# Fitting a minibinder to an ArsR-family regulator

The starting design is an 82-residue minibinder that lays its first and third helices against a mostly helical surface of its target, an ArsR-family transcriptional regulator from Alphaproteobacteria. All structures and binding outcomes here are computer predictions, not measurements.

Target: MPDTNSSPLHELQQQAGEAASLLKLLANERRLLILCHLVGGEATVSELREVAGLSQSAASQHLAKMRADGLVEGRKTGLQVHYSIADPRLVGILSHLKAQFCTAAEAFDR

Starting design: SPRRLLRAFQRIMADLIAGLLREVLEATGSPELEPIFADVERARRALLAVDPDGGEAAYRRMTRLVDEFVEAVDEWRRRGNQ

Predicted starting complex, target first:
């Protein structure tokens, strides 16, 4: 019989560590804006830089880092790259976050 | 606004992580982990109470304490496996 104590605790600990890593990675304000925008569909660097309030080069650097971390992927069409969320599990998490943010924004921005 | 989005993210993530760590604390039954978890809860409450300008420092403190808690669980497990 497998050691059930070691299995369930190890998984909880691993989940906590993964959540902490995601927290650190997504706590960057500019990256969070980019990712929340991508929940609605793919976008170019030009569109994402405007959403994030960044220069083209700064947006490209964030996107390159997020691509290296497996959060986004790029698809080339002609002279442009279209970015999308690479991990389908992130779409669900970010959709919930975006819905709560949009509700708060409606209360505050208008 | 970027600050309101960041605050919403911080609130959601802080609550989720505190819940996970509480489950870990309960599963270990280790009194050694209780003080670290109490610090995590204190940092979570401080994060939710600060204005937007103070939120990043409180957020970094919480993530550091979460790392310390996870490391303490790793150490507890190594001793328990011996």
């Amino acid at each position: 019989m497998p050691d059930t104590n070691s299995s369930p605790l190890h998984e909880l600990q691993q989940q906590a560590g993964e959540a902490a890593s995601l927290l650190k990675l997504l706590a960057n304000e500019r990256r969070l804006l980019i990712l929340c925008h991508l929940v609605g569909g793919e976008a170019t660097v030009s569109e994402l830089r405007e959403v994030a309030g960044l220069s083209q080069s700064a947006a490209s650097q964030h996107l390159a880092k997020m691509r290296a971390d497996g959060l986004v992927e790029g698809r080339k069409t002609g002279l442009q790259v279209h970015y999308s969320i690479a991990d389908p599990r992130l779409v669900g998490i970010l959709s919930h976050l975006k819905a709560q943010f949009c509700t708060a924004a409606e209360a505050f921005d208008r | 606004s970027p600050r309101r989005l960041l605050r919403a993210f911080q609130r959601i993530m802080a609550d989720l992580i505190a819940g996970l760590l509480r489950e870990v604390l309960e599963a270990t039954g280790s009194p050694e982990l209780e003080p670290i978890f109490a610090d995590v809860e204190r940092a979570r409450r401080a994060l939710l109470a600060v204005d937007p300008d103070g939120g990043e420092a409180a957020y970094r403190r919480m993530t550091r304490l979460v790392d310390e808690f996870v490391e303490a669980v790793d150490e507890w497990r190594r001793r328990g496996n011996q």

On binder helix 1, Phe9 rests against target Leu26, Leu32 and Leu97, Ile17 against target Ala19 and Leu23, and Val24 against target Leu12. Helix 3 adds a salt bridge from Asp67 to target Lys24. Each mutant is made from, and compared with, the best design so far, called the incumbent. Substitutions always refer to the binder.

## Helix 1's tip and helix 3's polar contacts

Q: Does P2A/L6V weaken or strengthen the binder's grip on the target?

A: Neither, the predicted grip is essentially unchanged, and the starting design stays. Binder Ala2 touches target Leu33 as proline did. Binder Val6 keeps leucine's contact with target Glu29 and adds target Leu32 and Leu33. This end of helix 1 seems to accept smaller nonpolar side chains without profiting from them.

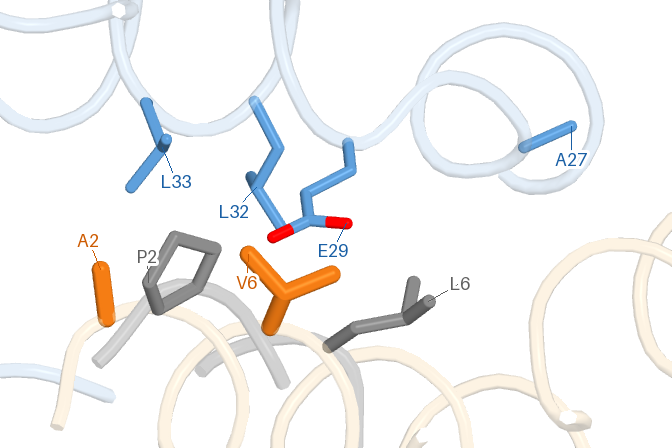
L6V and P2A, with old side chains gray and new ones orange, beside target Ala27, Glu29, Leu32 and Leu33 in blue. Throughout, dashed lines are the polar contacts of just the one model drawn; some don't hold up in repeat predictions, and the text doesn't count them.

Q: Does P2R/R4Y disrupt the binder's association with the target?

A: Yes, predicted association is disrupted, and the mutant is dropped. Binder Pro2 lay against target Leu33, while Arg4 only grazed target Phe101 and Phe108. The mutant has no reliable placement. A charged arginine may suit the leucine surface poorly, but either substitution could be responsible.

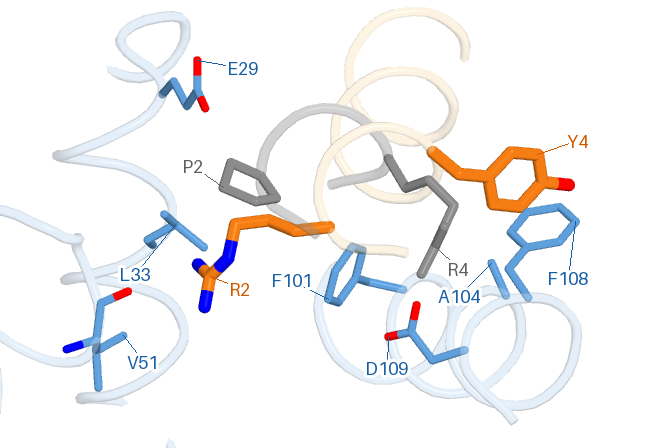
P2R/R4Y laid onto the earlier design's pose, near target Glu29, Leu33, Phe101 and Phe108.

Q: Does binding rise after D67P/D74E?

A: No, predicted binding falls sharply, and the incumbent stays. Binder Asp67 paired with target Lys24, and Asp74 hydrogen-bonded to target Gln13. No dependable complex emerges. Proline is the likelier culprit, since it removes the charge and tends to break helices, whereas glutamate merely lengthens an acidic side chain.

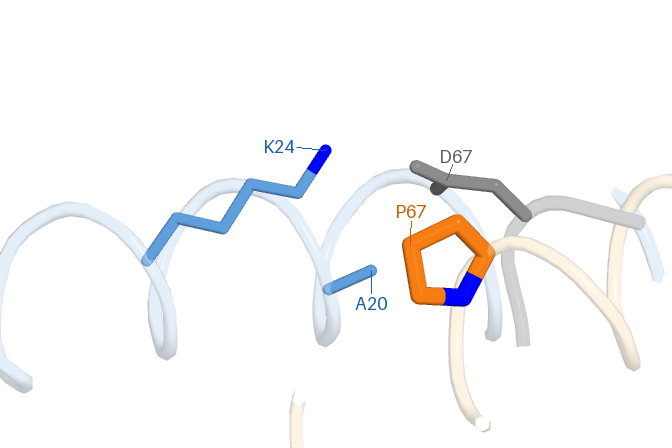
D67P beside target Ala20 and Lys24.

## The nonpolar face of helix 1

Q: Does L5I/F9I/V73E loosen or tighten the grip?

A: Neither, the modelled grip is about the same, so nothing is carried forward. Binder residue 5 moves from target Phe101 to Ala104. Binder Ile9 keeps target Leu26 but trades Leu32 and Leu97 for Phe101. Binder Glu73 adds a hydrogen bond to target Gln13, which valine only touched, and binder Arg3 gains a salt bridge to target Glu29. These polar gains may offset the lost packing.

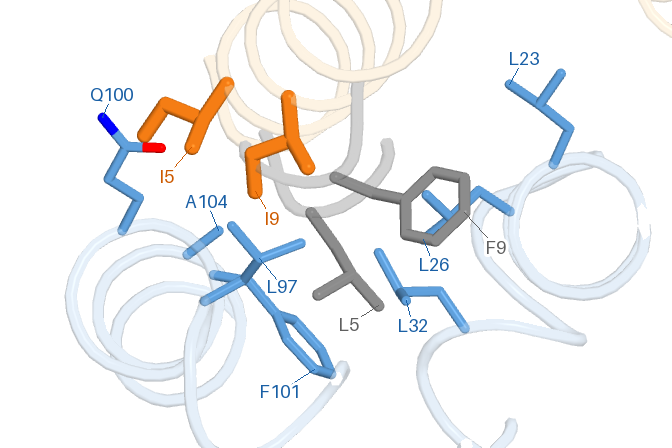
F9I and L5I among target Leu26, Leu32, Leu97, Phe101 and Ala104.

Q: Does P2H/F9N/L21W disrupt association?

A: Yes, computed association suffers, and the incumbent stands. Binder Pro2 met target Leu33, Phe9 sat among target leucines, and Leu21 hardly reached target Ala16. Their replacements cannot be placed with confidence. Burying polar asparagine among leucines is a plausible cost, given that nonpolar isoleucine is tolerated there, though the other substitutions may contribute.

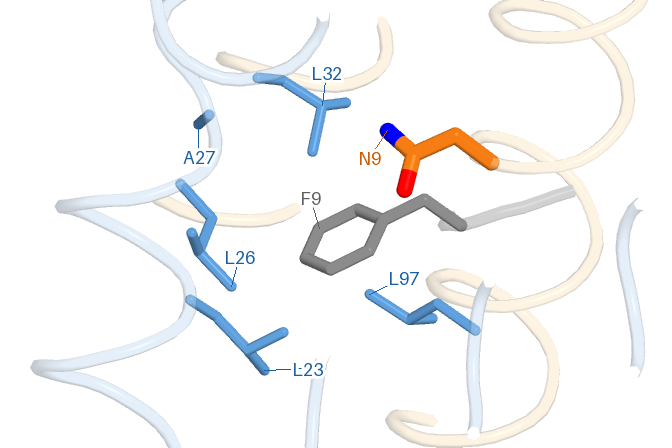
F9N among target Leu23, Leu26, Leu32 and Leu97.

Q: Does binding rise after V24I/M62Q?

A: Yes, predicted binding rises greatly, and this mutant becomes the incumbent. Binder Ile24, one carbon larger than valine, keeps target Leu12 and also reaches Gln13. Binder Gln62 skims target Ala27, where methionine had no lasting contact.

The binder also shifts. Its Arg3 forms a salt bridge with target Glu29, its Gln10 meets target Leu23, and its Met13 meets target Ala19, while its Tyr59 loses a hydrogen bond to the backbone of target Leu23. The gain may come from this reseating, and neither substitution can be credited alone.

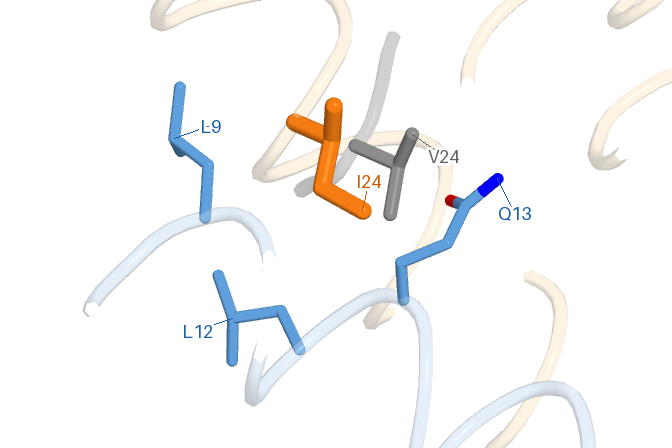
V24I beside target Leu9, Leu12 and Gln13.

## Around target Glu29 and Phe101

Q: Does P2A/R3H weaken or strengthen the grip?

A: It probably weakens the predicted grip, and it is not kept. Binder Pro2 touched target Glu29 and Leu33, and binder Arg3 paired with that glutamate. Both replacements only brush it. Histidine is shorter than arginine and mostly uncharged, so the lost salt bridge is a reasonable explanation.

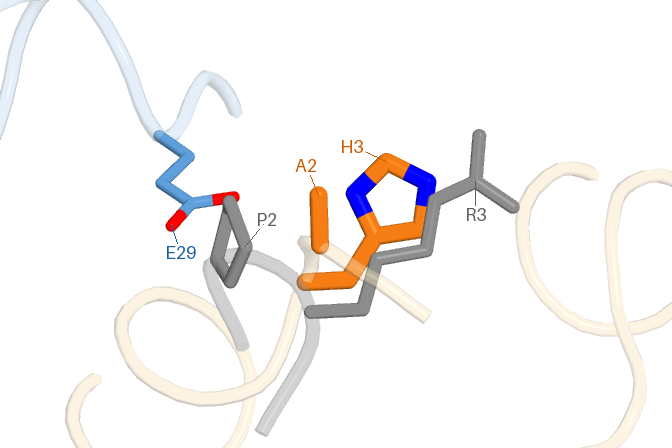
P2A/R3H beside target Glu29, with the old binder laid onto the new pose.

Q: Does L5V/E23K/F69Q disrupt association with the target?

A: No, predicted association is about the same, and the incumbent remains. Binder Leu5 contacted target Leu32, Leu33, Cys36, Leu97 and Phe101, of which valine retains only the last. Binder Gln69 largely gives up phenylalanine's contact with target Leu23. Binder Lys23 leans on target Leu12 as glutamate did, suggesting that charge matters little there. A shift brings binder Pro2 onto target Ala107 and Phe108, which may compensate for the losses.

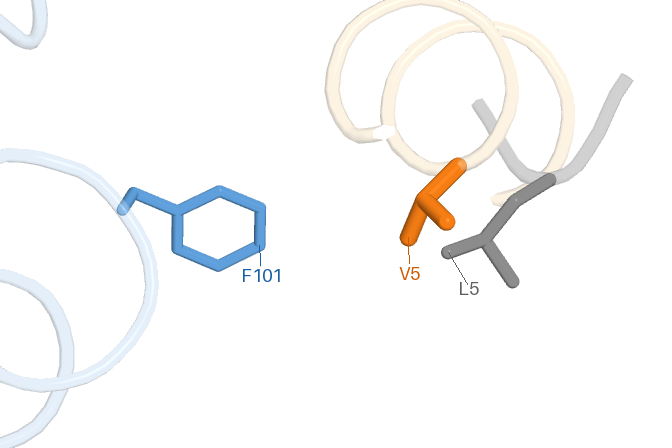
L5V beside target Phe101, with the old binder laid onto the new pose.

## Along the target helix from Leu12 to Ala20

Q: Does binding increase with I17Y/T63L?

A: No, computed binding falls steeply, and the mutant is set aside. Binder Ile17 fitted against target Ala19 and Ala20, while Thr63 had no regular partner on the target. No trustworthy pose results. Alanines let helices approach closely, so a tyrosine ring may simply lack room.

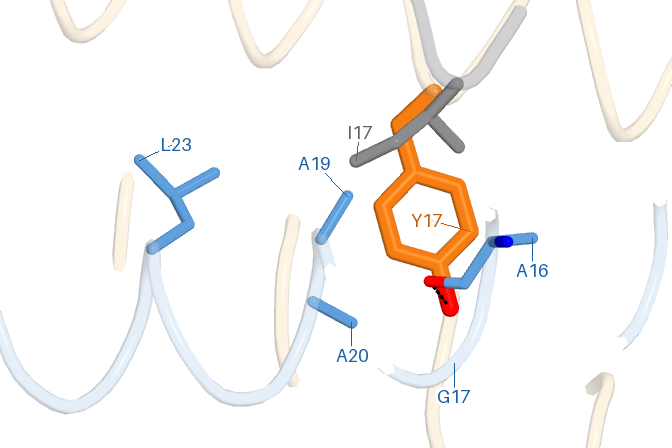
I17Y near target Ala16, Ala19, Ala20 and Leu23.

Q: Is the grip weaker or stronger with R4W/L6I/I17R?

A: It is predicted to be much weaker, so the incumbent stays. Binder Arg4 scarcely met target Phe101, Leu6 lay on target Ala27 and Leu32, and Ile17 faced target Ala19 and Ala20. The new arrangement is uncertain. A long, charged arginine seems ill suited to that close nonpolar fit, although its effect is not isolated.

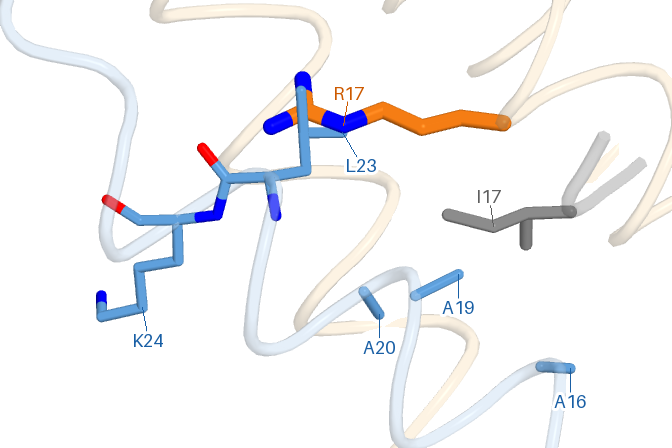
I17R laid onto the earlier design's pose, near target Ala19, Ala20, Leu23 and Lys24.

Q: Does E23P/R60E interfere with association?

A: Yes, modelled association is severely disrupted, and neither substitution is kept. Binder Glu23 rested on target Leu12, and Arg60 made no consistent target contact. The mutant finds no convincing position. Since lysine is tolerated at binder position 23, distortion of helix 1 by proline seems likelier than a need for negative charge there. The charge reversal on helix 3 could also matter.

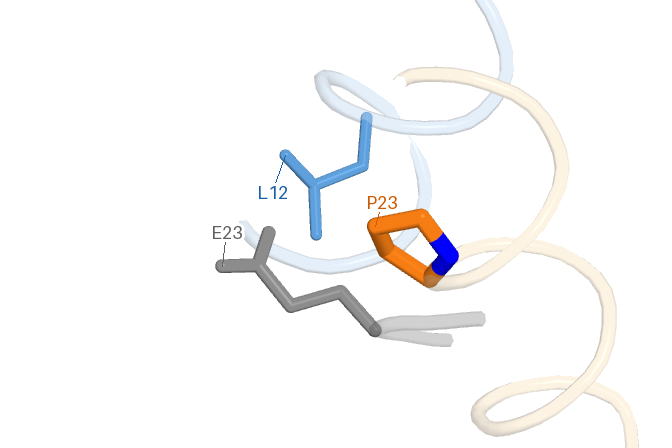
E23P laid onto the earlier design's pose, beside target Leu12.

Q: Does binding rise after P2A/I17V/G80A?

A: Yes, predicted binding rises, and all three substitutions join the incumbent. Each keeps its predecessor's partners: binder Ala2 meets target Glu29 and Leu33, Val17 meets target Ala19 and Ala20, and Ala80 just grazes target Gln13. Elsewhere, binder Phe9 gains target Leu22. The smaller valine may let the helices settle closer, and alanine may steady helix 3 better than glycine, but the contacts single out no cause.

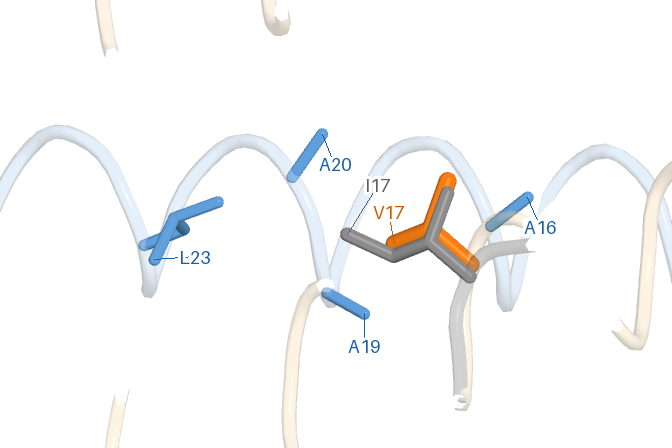
I17V beside target Ala16, Ala19, Ala20 and Leu23.

## Around target Leu23, Ala27 and Leu97

Q: Does I12H/M13W weaken or strengthen the grip?

A: It greatly weakens the predicted grip, and the incumbent holds. Binder Ile12 covered target Leu97, while Met13 nestled among target Ala19, Leu22, Leu23 and Ile93. No reliable complex is found. Histidine may be too polar for the first site, and rigid tryptophan too large for a space that flexible methionine fills.

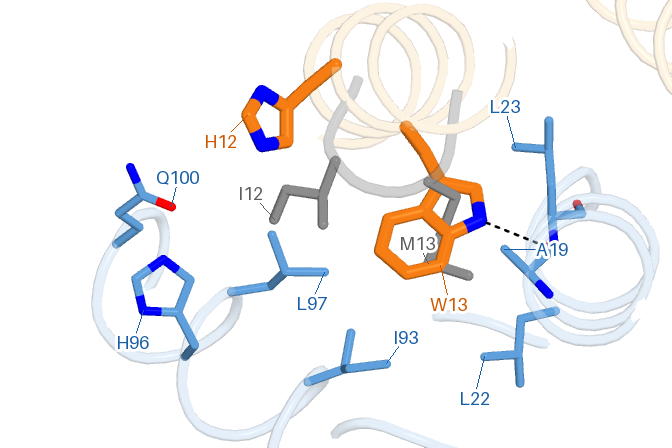
M13W and I12H among target Ala19, Leu22, Leu23, Ile93 and Leu97.

Q: Does Q10F/T28Y/T63M disrupt association?

A: Yes, predicted association is badly disrupted, and the mutant is discarded. Binder Phe10 keeps target Leu23 and adds Ala27, Tyr28 stays on target Leu9, and Met63 newly reaches target Ala27. However, binder Phe9 loses target Leu22, Val66 loses target Lys24, and Val70 loses target Ala20. The added bulk may make local contacts at the expense of the wider fit.

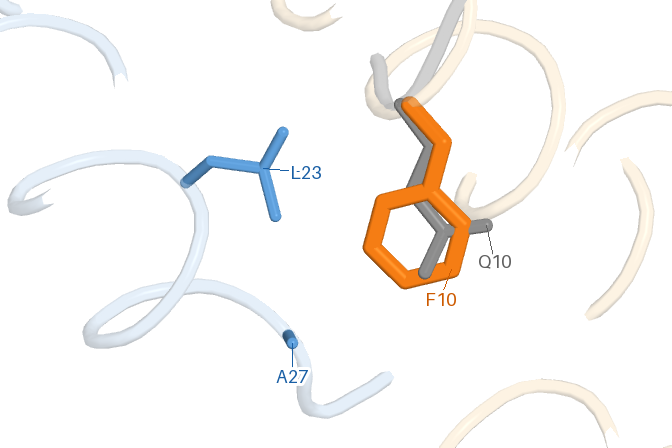
Q10F beside target Leu23 and Ala27.

Q: Does binding increase with A2R/L6V/I24M?

A: No, modelled binding drops a long way, leaving the incumbent in place. Binder Arg2 keeps alanine's contacts but brings positive charge near target Arg30. Binder Val6 keeps target Ala27 and swaps Leu32 for Glu29, while Met24 retains target Leu9, Leu12 and Gln13. Binder Val17 and Val70 both lose target Ala20. Charge repulsion and looser central packing could each contribute.

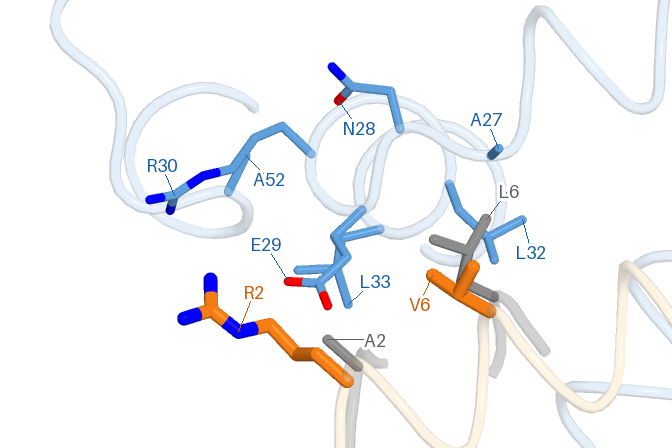
L6V and A2R near target Ala27, Glu29, Arg30, Leu32 and Leu33.

Q: Does L5W/M13W/R77H loosen or tighten the grip?

A: The computed grip is far looser, and nothing is adopted. Binder Leu5 sat among target Leu32, Cys36, Leu97 and Phe101, Met13 filled the hollow by target Leu22, and Arg77 lay over target Gly17. The new contacts cannot be established. Crowding by tryptophan is plausible, especially as M13W again accompanies a large loss, but it is never tested alone.

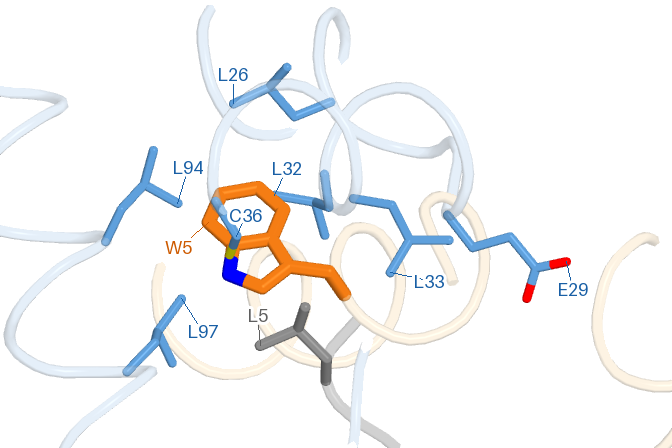
L5W laid onto the earlier design's pose, near target Leu32, Leu33, Cys36 and Leu97.

Q: Does E23F/V66Y disrupt association with the target?

A: Yes, predicted association is strongly disrupted, and the incumbent is retained. Binder Phe23 still touches target Leu12. Binder Tyr66 keeps target Leu23 and Ala27, exchanges Lys24 for Leu26, and hydrogen-bonds to the backbone of target Leu23. The binder shifts, pulling its Ala2 off target Glu29 and Leu33 and its Leu5 off target Cys36. The hydrogen bond apparently cannot repay that displacement.

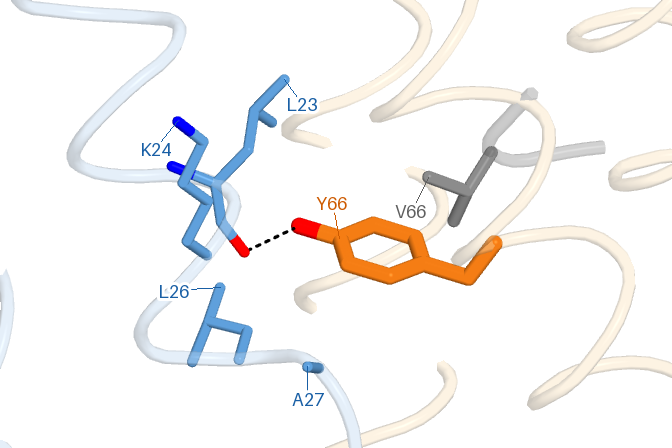
V66Y beside target Leu23, Lys24, Leu26 and Ala27.

## The whole interface

The best design overall carries P2A/I17V/V24I/M62Q/G80A. Its interface is modelled with confidence, and it is predicted to bind far better than the starting design.

Final design: SARRLLRAFQRIMADLVAGLLREILEATGSPELEPIFADVERARRALLAVDPDGGEAAYRRQTRLVDEFVEAVDEWRRRANQ

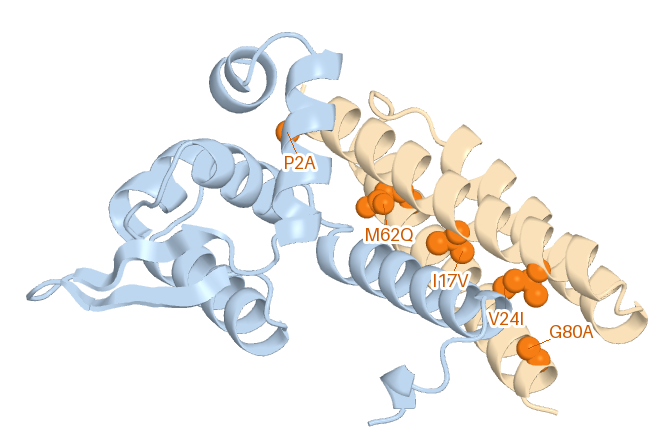
The final complex, with the target pale blue, the binder pale orange and the side chains that differ from the start as orange spheres.

The predictions favor a closely fitted nonpolar stripe along binder helix 1. Its Leu5, Phe9, Ile12 and Met13 cover the leucine-rich patch around target Leu22, Leu26, Leu32 and Leu97. Binder position 17 suits a compact branched side chain against target Ala19 and Ala20, and isoleucine at binder position 24 spans target Leu9, Leu12 and Gln13. On helix 3, Val66, Val70 and Val73 supply modest nonpolar bulk along target Ala20 to Ala27. Complementary charges flank this core, with binder Arg3 facing target Glu29 and binder Asp67 facing target Lys24.

Because the substitutions come in groups, individual cautions are inferences. The predictions disfavor proline within the binder's helices, arginine at position 2 near target Arg30, polar residues at positions 9 and 12, and large side chains at positions 13, 17 and 66. They favor side chains that keep both helices seated over bulkier ones that add a local contact.